# A helical minibinder at the surface of a GNAT acetyltransferase

## The starting design

The starting design is a 66-residue minibinder with an extended N-terminal loop followed by three helices. Its target is a bacterial acetyltransferase of the GNAT family.

Target sequence: MNLSPDIRLKRTNNTDPDFNSLVSLLDKFLQELNGEAQADYTPHNKLDYLDTAVVIYLNDKPVGCGCFKQYNDDSVEIKRMFVSPTARGNGIASGILKELELWAAEKGFKYTVLETLKTNTEAVNLYNKQNYKVIDNYGPYITLTNSVCLRKELQGIV

Starting binder sequence: DATAGFLSALDGNLERYVKNWARRGGPAREFRELLRRFYSPETAEAIMREARELLTPEERAIFERQ

Here is the predicted structure of the unmutated complex.
């Protein structure tokens, strides 16, 4: 499904106020869950400077974001996928994902990998529909039995 | 109309989140309310079932308090 004419994507970095505003919603949610332990949270959720971030706008309002960082020689990991609950339609999340995948392919990477909670059926369904395949848990997720890791091969993406 | 936005906010550290919540005396009903801000009712309940399975009996007694 194509994006509507009222939807706009922006490639940006993690100093962008719109990106940071959306990420702050996610961080506040996690802080409510963790309380004072939030500062000890795993490093894979903290990002240093990152120049591969996307913000999607609906009617000039930033409503979703995502980013990627290199994971290994031929793969990037997609992180910080967030869509505002007030945004409409499944096209928002898929739009962010497709832009990140296109950008990773432009940089010469062959795969995108990601992790999500396996009971997050909305996320799992999105990734399945976007041709992601389940892989063995990697990195910090190896010991997390409630995580599912997925991968997509980028060759053939245009 | 179509479902509002898709949210991929929670990662696989669910065990840490729910244990920290329960150890602070947080009840299941409020944990569910937080999930429902970002997830559909079906997804929030699936997460709640998983979260309950991750707690010790002691933590679960606090989590399920009346």
């Amino acid at each position: 499904m194509n994006l509507s004419p009222d939807i706009r994507l922006k490639r940006t970095n993690n100093t962008d106020p719109d990106f940071n505003s959306l990420v702050s919603l996610l961080d506040k949610f996690l802080q409510e869950l963790n309380g004072e332990a939030q500062a000890d949270y795993t490093p894979h959720n903290k990002l240093d400077y990152l120049d591969t971030a996307v913000v999607i706008y609906l009617n000039d309002k930033p409503v979703g974001c995502g980013c990627f960082k290199q994971y290994n020689d031929d793969s990037v990991e997609i992180k910080r996928m967030f869509v505002s609950p007030t945004a409409r339609g499944n096209g928002i999340a898929s739009g962010i994902l497709k832009e990140l995948e296109l950008w990773a392919a432009e940089k010469g990477f062959k795969y995108t990998v990601l992790e999500t909670l396996k009971t997050n059926t909305e996320a799992v369904n999105l990734y399945n529909k976007q041709n992601y395949k389940v892989i063995d848990n990697y990195g910090p997720y190896i010991t997390l039995t409630n995580s599912v890791c997925l991968r997509k091969e980028l060759q053939g993406i245009v | 109309d179509a479902t509002a936005g898709f949210l991929s906010a929670l990662d696989g550290n669910l065990e840490r989140y729910v244990k920290n919540w329960a150890r602070r005396g947080g009840p299941a009903r409020e944990f569910r309310e937080l999930l429902r801000r970002f997830y559909s009712p079906e997804t929030a309940e699936a997460i709640m079932r998983e979260a309950r399975e991750l707690l010790t009996p002691e933590e679960r007694a606090i989590f399920e308090r009346q």

In the binder's loop, Phe6 lies against target Ala93, Glu122, Ala123 and Leu126, and Leu7 against target Phe82. The binder's first two helices gather around the target helix carrying Phe29, Leu33 and Asn34, while its third runs past target Thr119 and Asn120.

All structures and shifts in binding are computed predictions, unconfirmed by measurement. Each step changes the binder and is compared with the parent sequence, the best design up to that point.

## The N-terminal loop and neighbouring helices

Step 1 combines L7K and E50L. Binder Leu7 touches target Phe82 and hydrogen-bonds through its backbone to Asn120, while binder Glu50 rests on target Thr119 and Asn146. The pair is predicted to weaken binding and is dropped. The variant cannot be placed reliably on the target, so a penalty for putting charged lysine against a hydrophobic surface is only a guess.

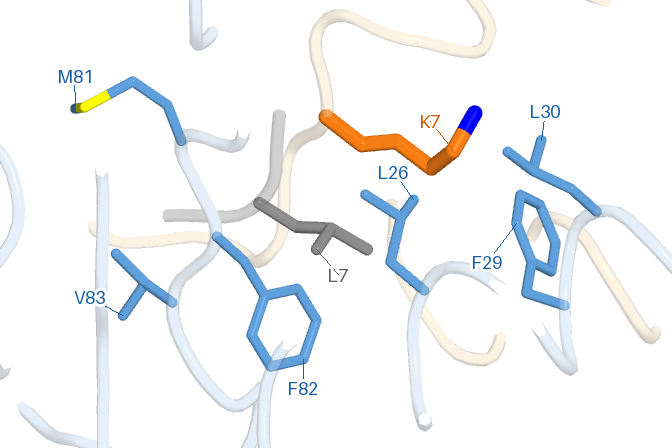
The L7K site beside target Phe29, Met81 and Phe82, with the old side chain gray, the new one orange and target residues blue. These views use one predicted model apiece and draw its polar contacts as dashes; a bond that most other predictions lack is treated as absent in the text.

Step 2 makes G5S and N20L. Binder Gly5 grazes target Val83, and binder Asn20, in the first helix, hydrogen-bonds to target Asn34. Predicted affinity decreases, and the parent sequence stays. The new contacts are uncertain. Leucine cannot form asparagine's side-chain hydrogen bond, and serine restricts the backbone more than glycine, so either could contribute.

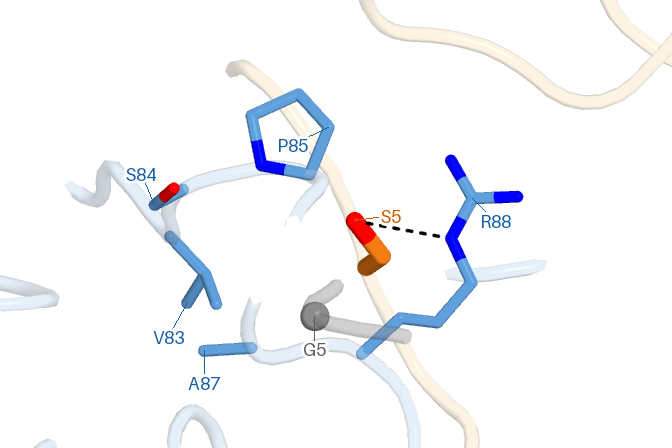
G5S near target Val83, Pro85 and Arg88.

Step 3 pairs G12H with W21L. The backbone of binder Gly12 hydrogen-bonds to target Glu115, and binder Trp21, in the first helix, covers target Leu33. The combination is predicted to be damaging and is set aside. No dependable bound arrangement emerges; crowding at the end of the loop and reduced cover for target Leu33 are both possible causes.

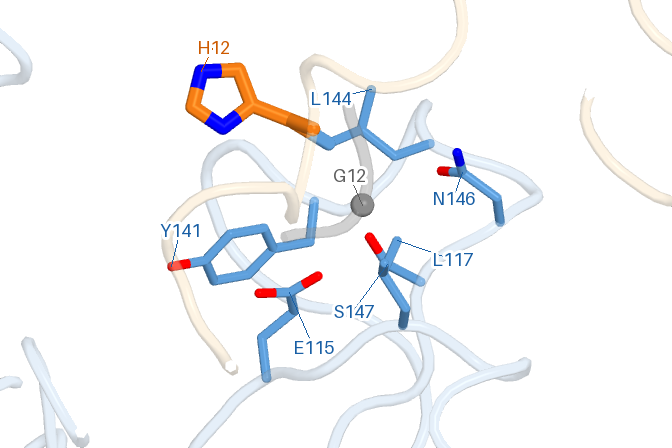
G12H with target Glu115, Leu117 and Tyr141.

Step 4 introduces T3S and S8N, both in the loop. Binder Thr3 only brushes target Arg88, as binder Ser8 does target Met81. This pair is predicted to strengthen binding, and both changes enter the parent sequence.

Binder Ser3 makes only glancing contacts, but Asn8 lies against target Lys79 and hydrogen-bonds to the backbone of Arg80, Met81 and Glu115. Nearby, binder Leu7 gains a backbone hydrogen bond to target Tyr127, and binder Ala9 trades target Leu26 for Thr116 and Leu117. Asparagine's amide may anchor the loop by reaching groups that serine cannot, although the two changes are not tested separately.

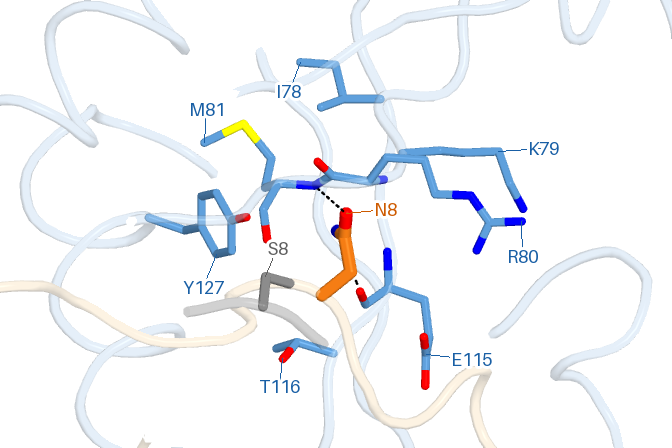
S8N among target Lys79, Arg80, Met81 and Glu115.

Step 5 brings together G5A, L7V and Y17M. Binder Gly5 and Leu7 now pair backbone to backbone with target Val83 and Met81, respectively. Leu7 also nestles against target Met81 and Ala123, with backbone hydrogen bonds to Thr116 and Tyr127. Binder Tyr17 spans target Leu30, Leu33 and Asn34. Predicted affinity decreases, so none of the changes is kept.

Binder Ala5 touches target Pro85 and Arg88 but loses the backbone pairing. Val7 loses the bonds to target Thr116 and Tyr127, and Met17 reaches only target Leu33. The binder's N-terminal tip also gives up contacts. A displaced loop and thinner cover of the target helix may share the blame.

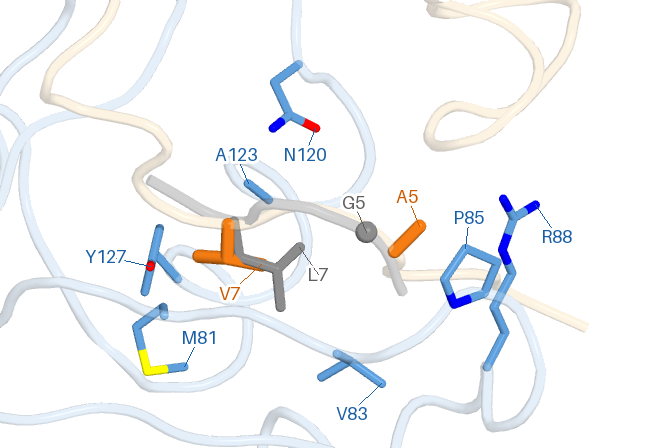
L7V and G5A with target Met81, Val83, Arg88 and Ala123.

## Around target Leu33, Leu117 and Asn120

Step 6 tries L34Y and T43Y. Binder Leu34, in the second helix, meets target Glu32 and Leu33. Binder Thr43, in the third, touches target Asn120 and hydrogen-bonds to Thr121. The pair is predicted to weaken binding sharply and is discarded. There is no trustworthy placement to inspect, but one or both rings may be too bulky for these sites.

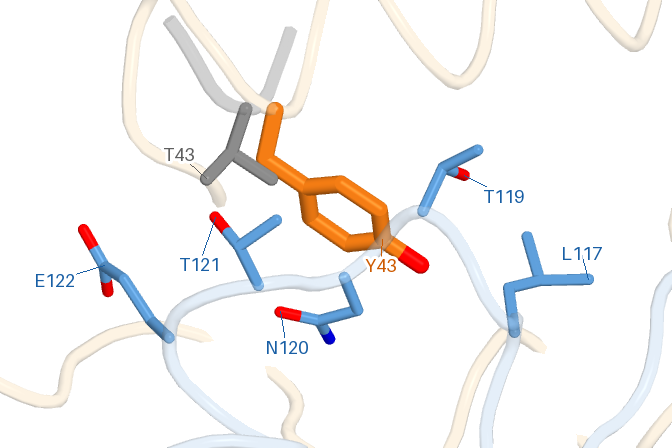
T43Y beside target Asn120, Thr121 and Glu122.

Step 7 makes the single loop change L10F, where binder Leu10 touches target Phe29. It is predicted to be advantageous and is carried forward. Phe10 keeps that contact and extends to target Leu33 and Leu117, suggesting that the ring fills a hydrophobic space that leucine leaves partly open. Binder Leu35 also reaches target Phe29, and binder Asp11 gains a salt bridge to target Lys79, though it approaches the like-charged Glu115.

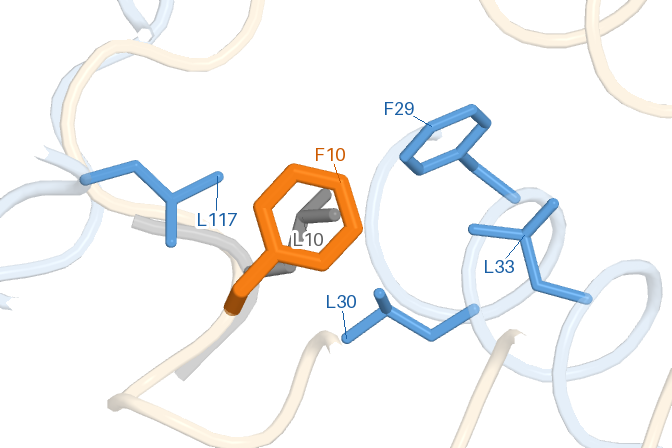
L10F among target Phe29, Leu30, Leu33 and Leu117.

Step 8 tests L14D in the first helix, where binder Leu14 leans on target Leu117. Predicted affinity decreases, and leucine stays. Asp14 still touches target Leu117, but binder Phe10 loses contact with target Leu33. The likely cost is holding a carboxylate, which favors water, against a nonpolar side chain that offers it no compensating bond.

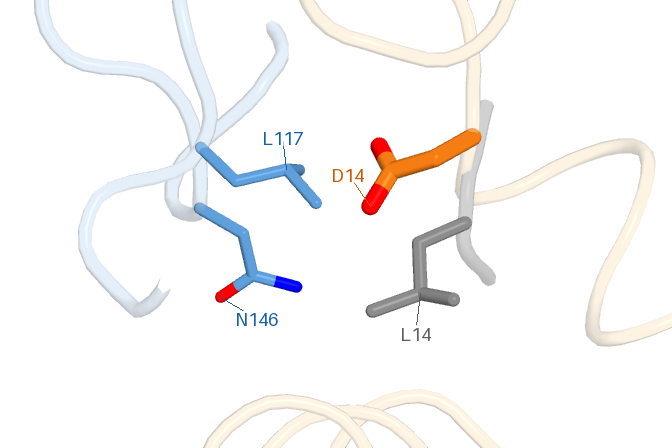
L14D next to target Leu117 and Asn146.

## The second helix and the loops

Step 9 combines A2S, L34V and S40R. The backbone of binder Ala2 bonds to target Arg88, and binder Leu34 touches target Glu32 and Leu33. Binder Ser40, in the turn after the second helix, hydrogen-bonds to target Glu122. Together the changes are predicted to strengthen binding, and all three join the parent sequence.

Binder Ser2 keeps the backbone bond, and the smaller Val34 adds target Phe29 to its contacts. Binder Arg40 lies along target Arg88 and Glu122, bonding to the latter through its backbone. Binder Ser3 and Leu7 also settle against target Glu122, while binder Arg24 loses its bonds to the target backbone at Glu32 and Leu33. Arginine's broad contact may outweigh repulsion from target Arg88, but this step cannot apportion the credit.

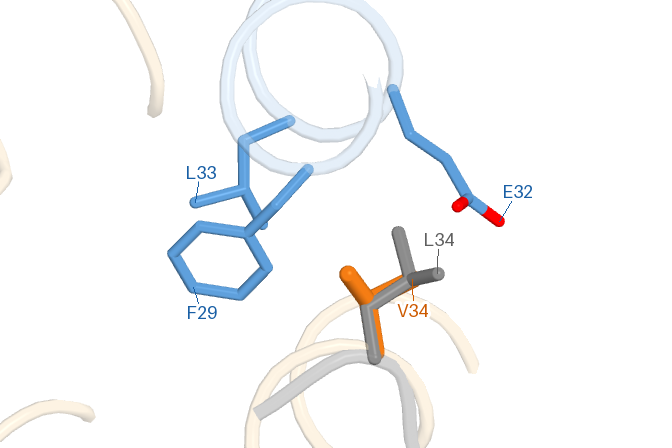
L34V with target Phe29, Glu32 and Leu33.

Step 10 makes A9P and R40S. Binder Ala9 scarcely reaches target Leu26, while binder Arg40 contacts target Arg88 and Glu122. The pair is predicted to be damaging, leaving the parent sequence unchanged. Pro9 makes only faint contacts. Ser40 hydrogen-bonds to target Glu122 but lacks arginine's packing, and binder Ser3 and Leu7 no longer rest against that glutamate. Looser packing here is a plausible cause, though proline's part is unresolved.

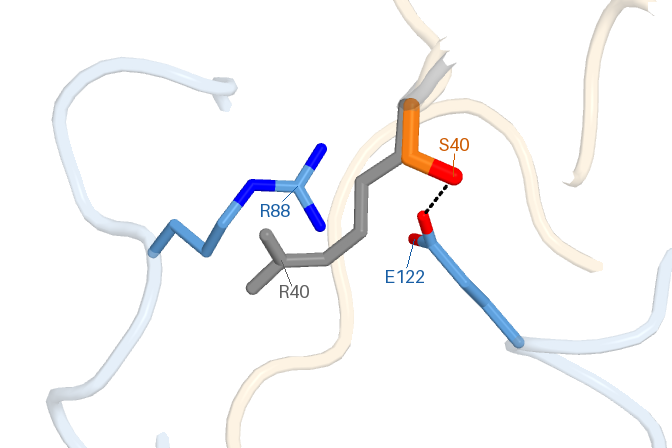
R40S beside target Arg88 and Glu122.

Step 11 pairs A9P with E42R. Binder Ala9 again only skims target Leu26, and binder Glu42, in the third helix, has no persistent target contact. Predicted affinity increases, and both changes are adopted.

Pro9 lightly brushes target Leu26, Phe29, Leu30 and Asn120, and Arg42 finds no steady partner. Binder Leu7 gains a backbone bond to target Asn120, while binder Asn8 loses its contacts with target Lys79 and Arg80. These contacts do not clearly explain the result. Proline might stiffen the loop in its bound shape, or the charge reversal might act at a distance.

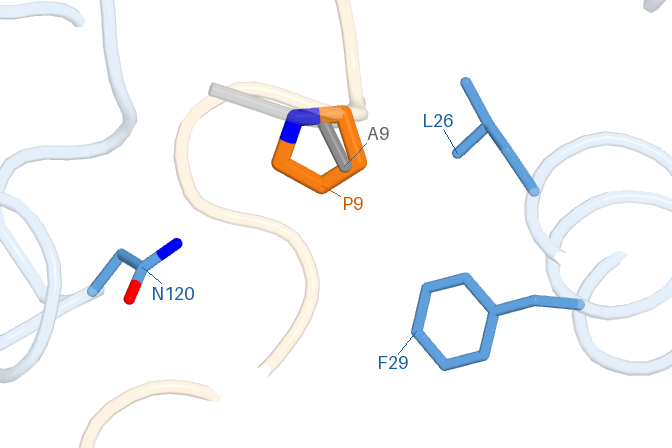
A9P near target Leu26, Phe29 and Asn120.

Step 12 tests F38L. At the end of the second helix, binder Phe38 sits among target Phe29, Phe82 and Pro85. The change is predicted to weaken binding greatly and is not kept. Leu38 retains target Phe29 and Pro85 but misses Phe82, and binder Leu7, Asn8 and Asn20 also lose contacts. Hydrophobicity alone seems insufficient: this patch probably needs the reach and flat face of a ring.

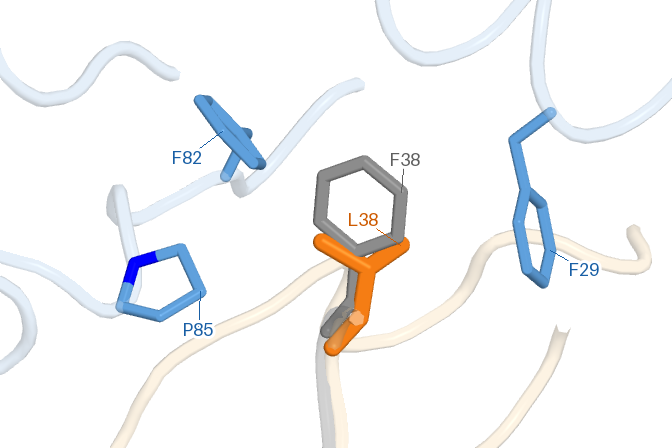
F38L among target Phe29, Phe82 and Pro85.

## Around target Asn34 and Glu122

Step 13 combines N20Y and W21L. Binder Asn20 touches and hydrogen-bonds to target Asn34, while binder Trp21 covers target Glu32, Leu33 and Gly35. Predicted affinity decreases steeply, and the parent sequence stands. The variant's position on the target is uncertain. W21L also appears in step 3, which suggests that the broad indole matters, but it is never tested alone.

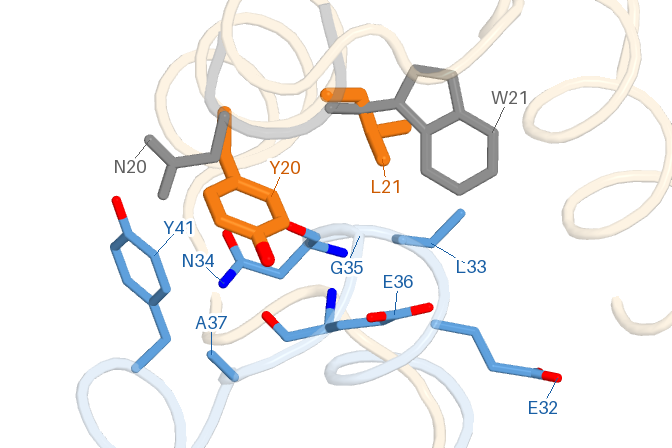
N20Y and W21L alongside target Glu32, Leu33, Asn34 and Gly35.

Step 14 makes R40S by itself, replacing the binder arginine that lies against target Arg88 and Glu122. It is predicted to be severely damaging, so Arg40 remains. Ser40 hydrogen-bonds to target Glu122 without packing against either residue. As in step 10, binder Ala4 loses target Val83 and binder Leu7 loses target Glu122. This isolates the contribution of Arg40 and suggests that its long side chain also helps seat the N-terminal loop.

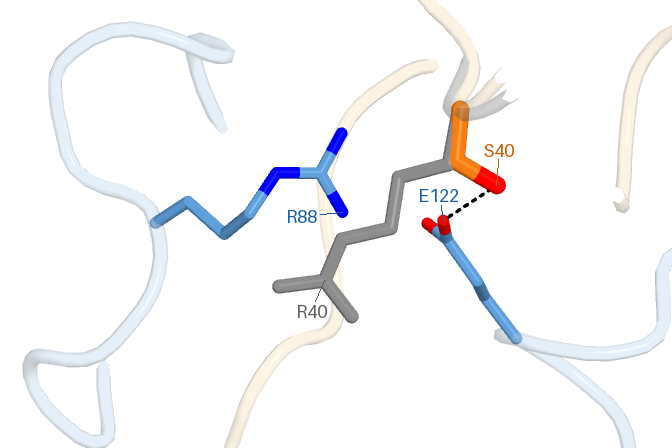
The R40S site with target Arg88 and Glu122.

## The loop's hydrophobic side chains

Step 15 introduces L7Y and Y17I. Binder Leu7 fits against target Met81, Glu122 and Ala123, and binder Tyr17 against target Leu30, Leu33 and Asn34. The pair is predicted to weaken binding and is dropped.

Tyr7 keeps its backbone bonds and spreads to target Phe82, Val83, Ala93 and Leu126, but leaves Glu122, and binder Ser3 and Asn8 lose hydrogen bonds. Ile17 misses target Leu30, as Met17 does in step 5. The ring at position 7 may disturb the loop, or losing the ring at 17 may outweigh any gain.

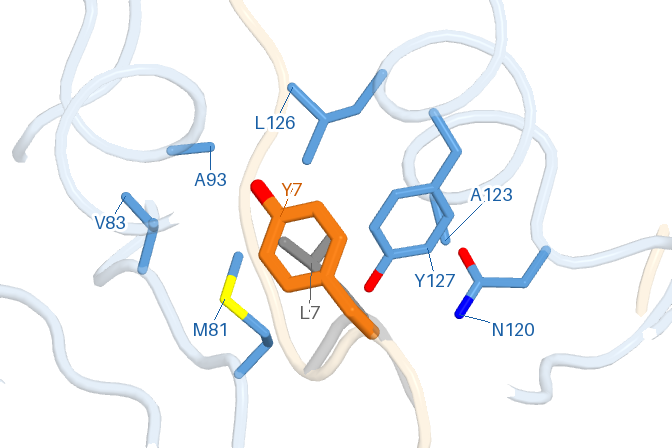
L7Y among target Met81, Val83, Ala93, Ala123 and Leu126.

Step 16 makes F10W and A46T. Binder Phe10 contacts target Phe29, Leu30, Leu33 and Leu117, while binder Ala46, in the third helix, touches target Thr119. Predicted affinity decreases markedly, and neither change is retained. Trp10 loses target Leu30, Thr46 exchanges packing for a hydrogen bond to the target Thr119 backbone, and binder Leu35 parts from target Leu33. Tryptophan may be too large for a space that suits phenylalanine, although threonine could also be responsible.

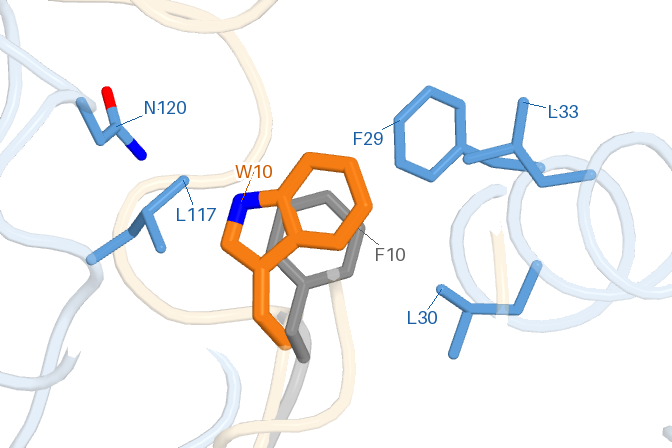
F10W with target Phe29, Leu30, Leu33 and Leu117.

## The whole interface

The best design is the one from step 11, carrying A2S, T3S, S8N, A9P, L10F, L34V, S40R and E42R. It is predicted to bind far better than the starting design, and its interface is modelled with confidence.

Final binder sequence: DSSAGFLNPFDGNLERYVKNWARRGGPAREFREVLRRFYRPRTAEAIMREARELLTPEERAIFERQ

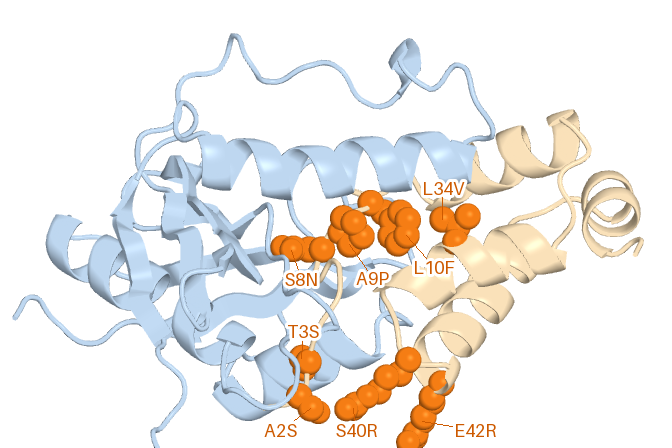
The final complex, with the target pale blue, the binder pale orange and side chains that differ from the start shown as orange spheres.

The predictions favor a binder whose N-terminal loop pairs with the target backbone at Met81 and Val83. Glycine at binder position 5 and leucine at 7 suit that arrangement, with asparagine at 8 offering an amide to the target backbone. They also favor aromatic cover for the hydrophobic surface around target Phe29, Leu33 and Phe82. Single changes support binder Phe10 and Phe38, while the case for Tyr17 and Trp21 rests on combined changes. Binder Phe6, which ends up against target Leu25, Leu26, Phe29 and Phe82, is untested.

Around this core, the predictions favor a nonpolar side chain at binder position 14, facing target Leu117, and arginine at 40, along target Arg88 and Glu122. They argue most directly against aspartate at 14, leucine at 38 and serine at 40. Less directly, they discourage extra bulk: tryptophan at 10 and tyrosine at 7, 20, 34 or 43 all occur in variants predicted to bind more weakly.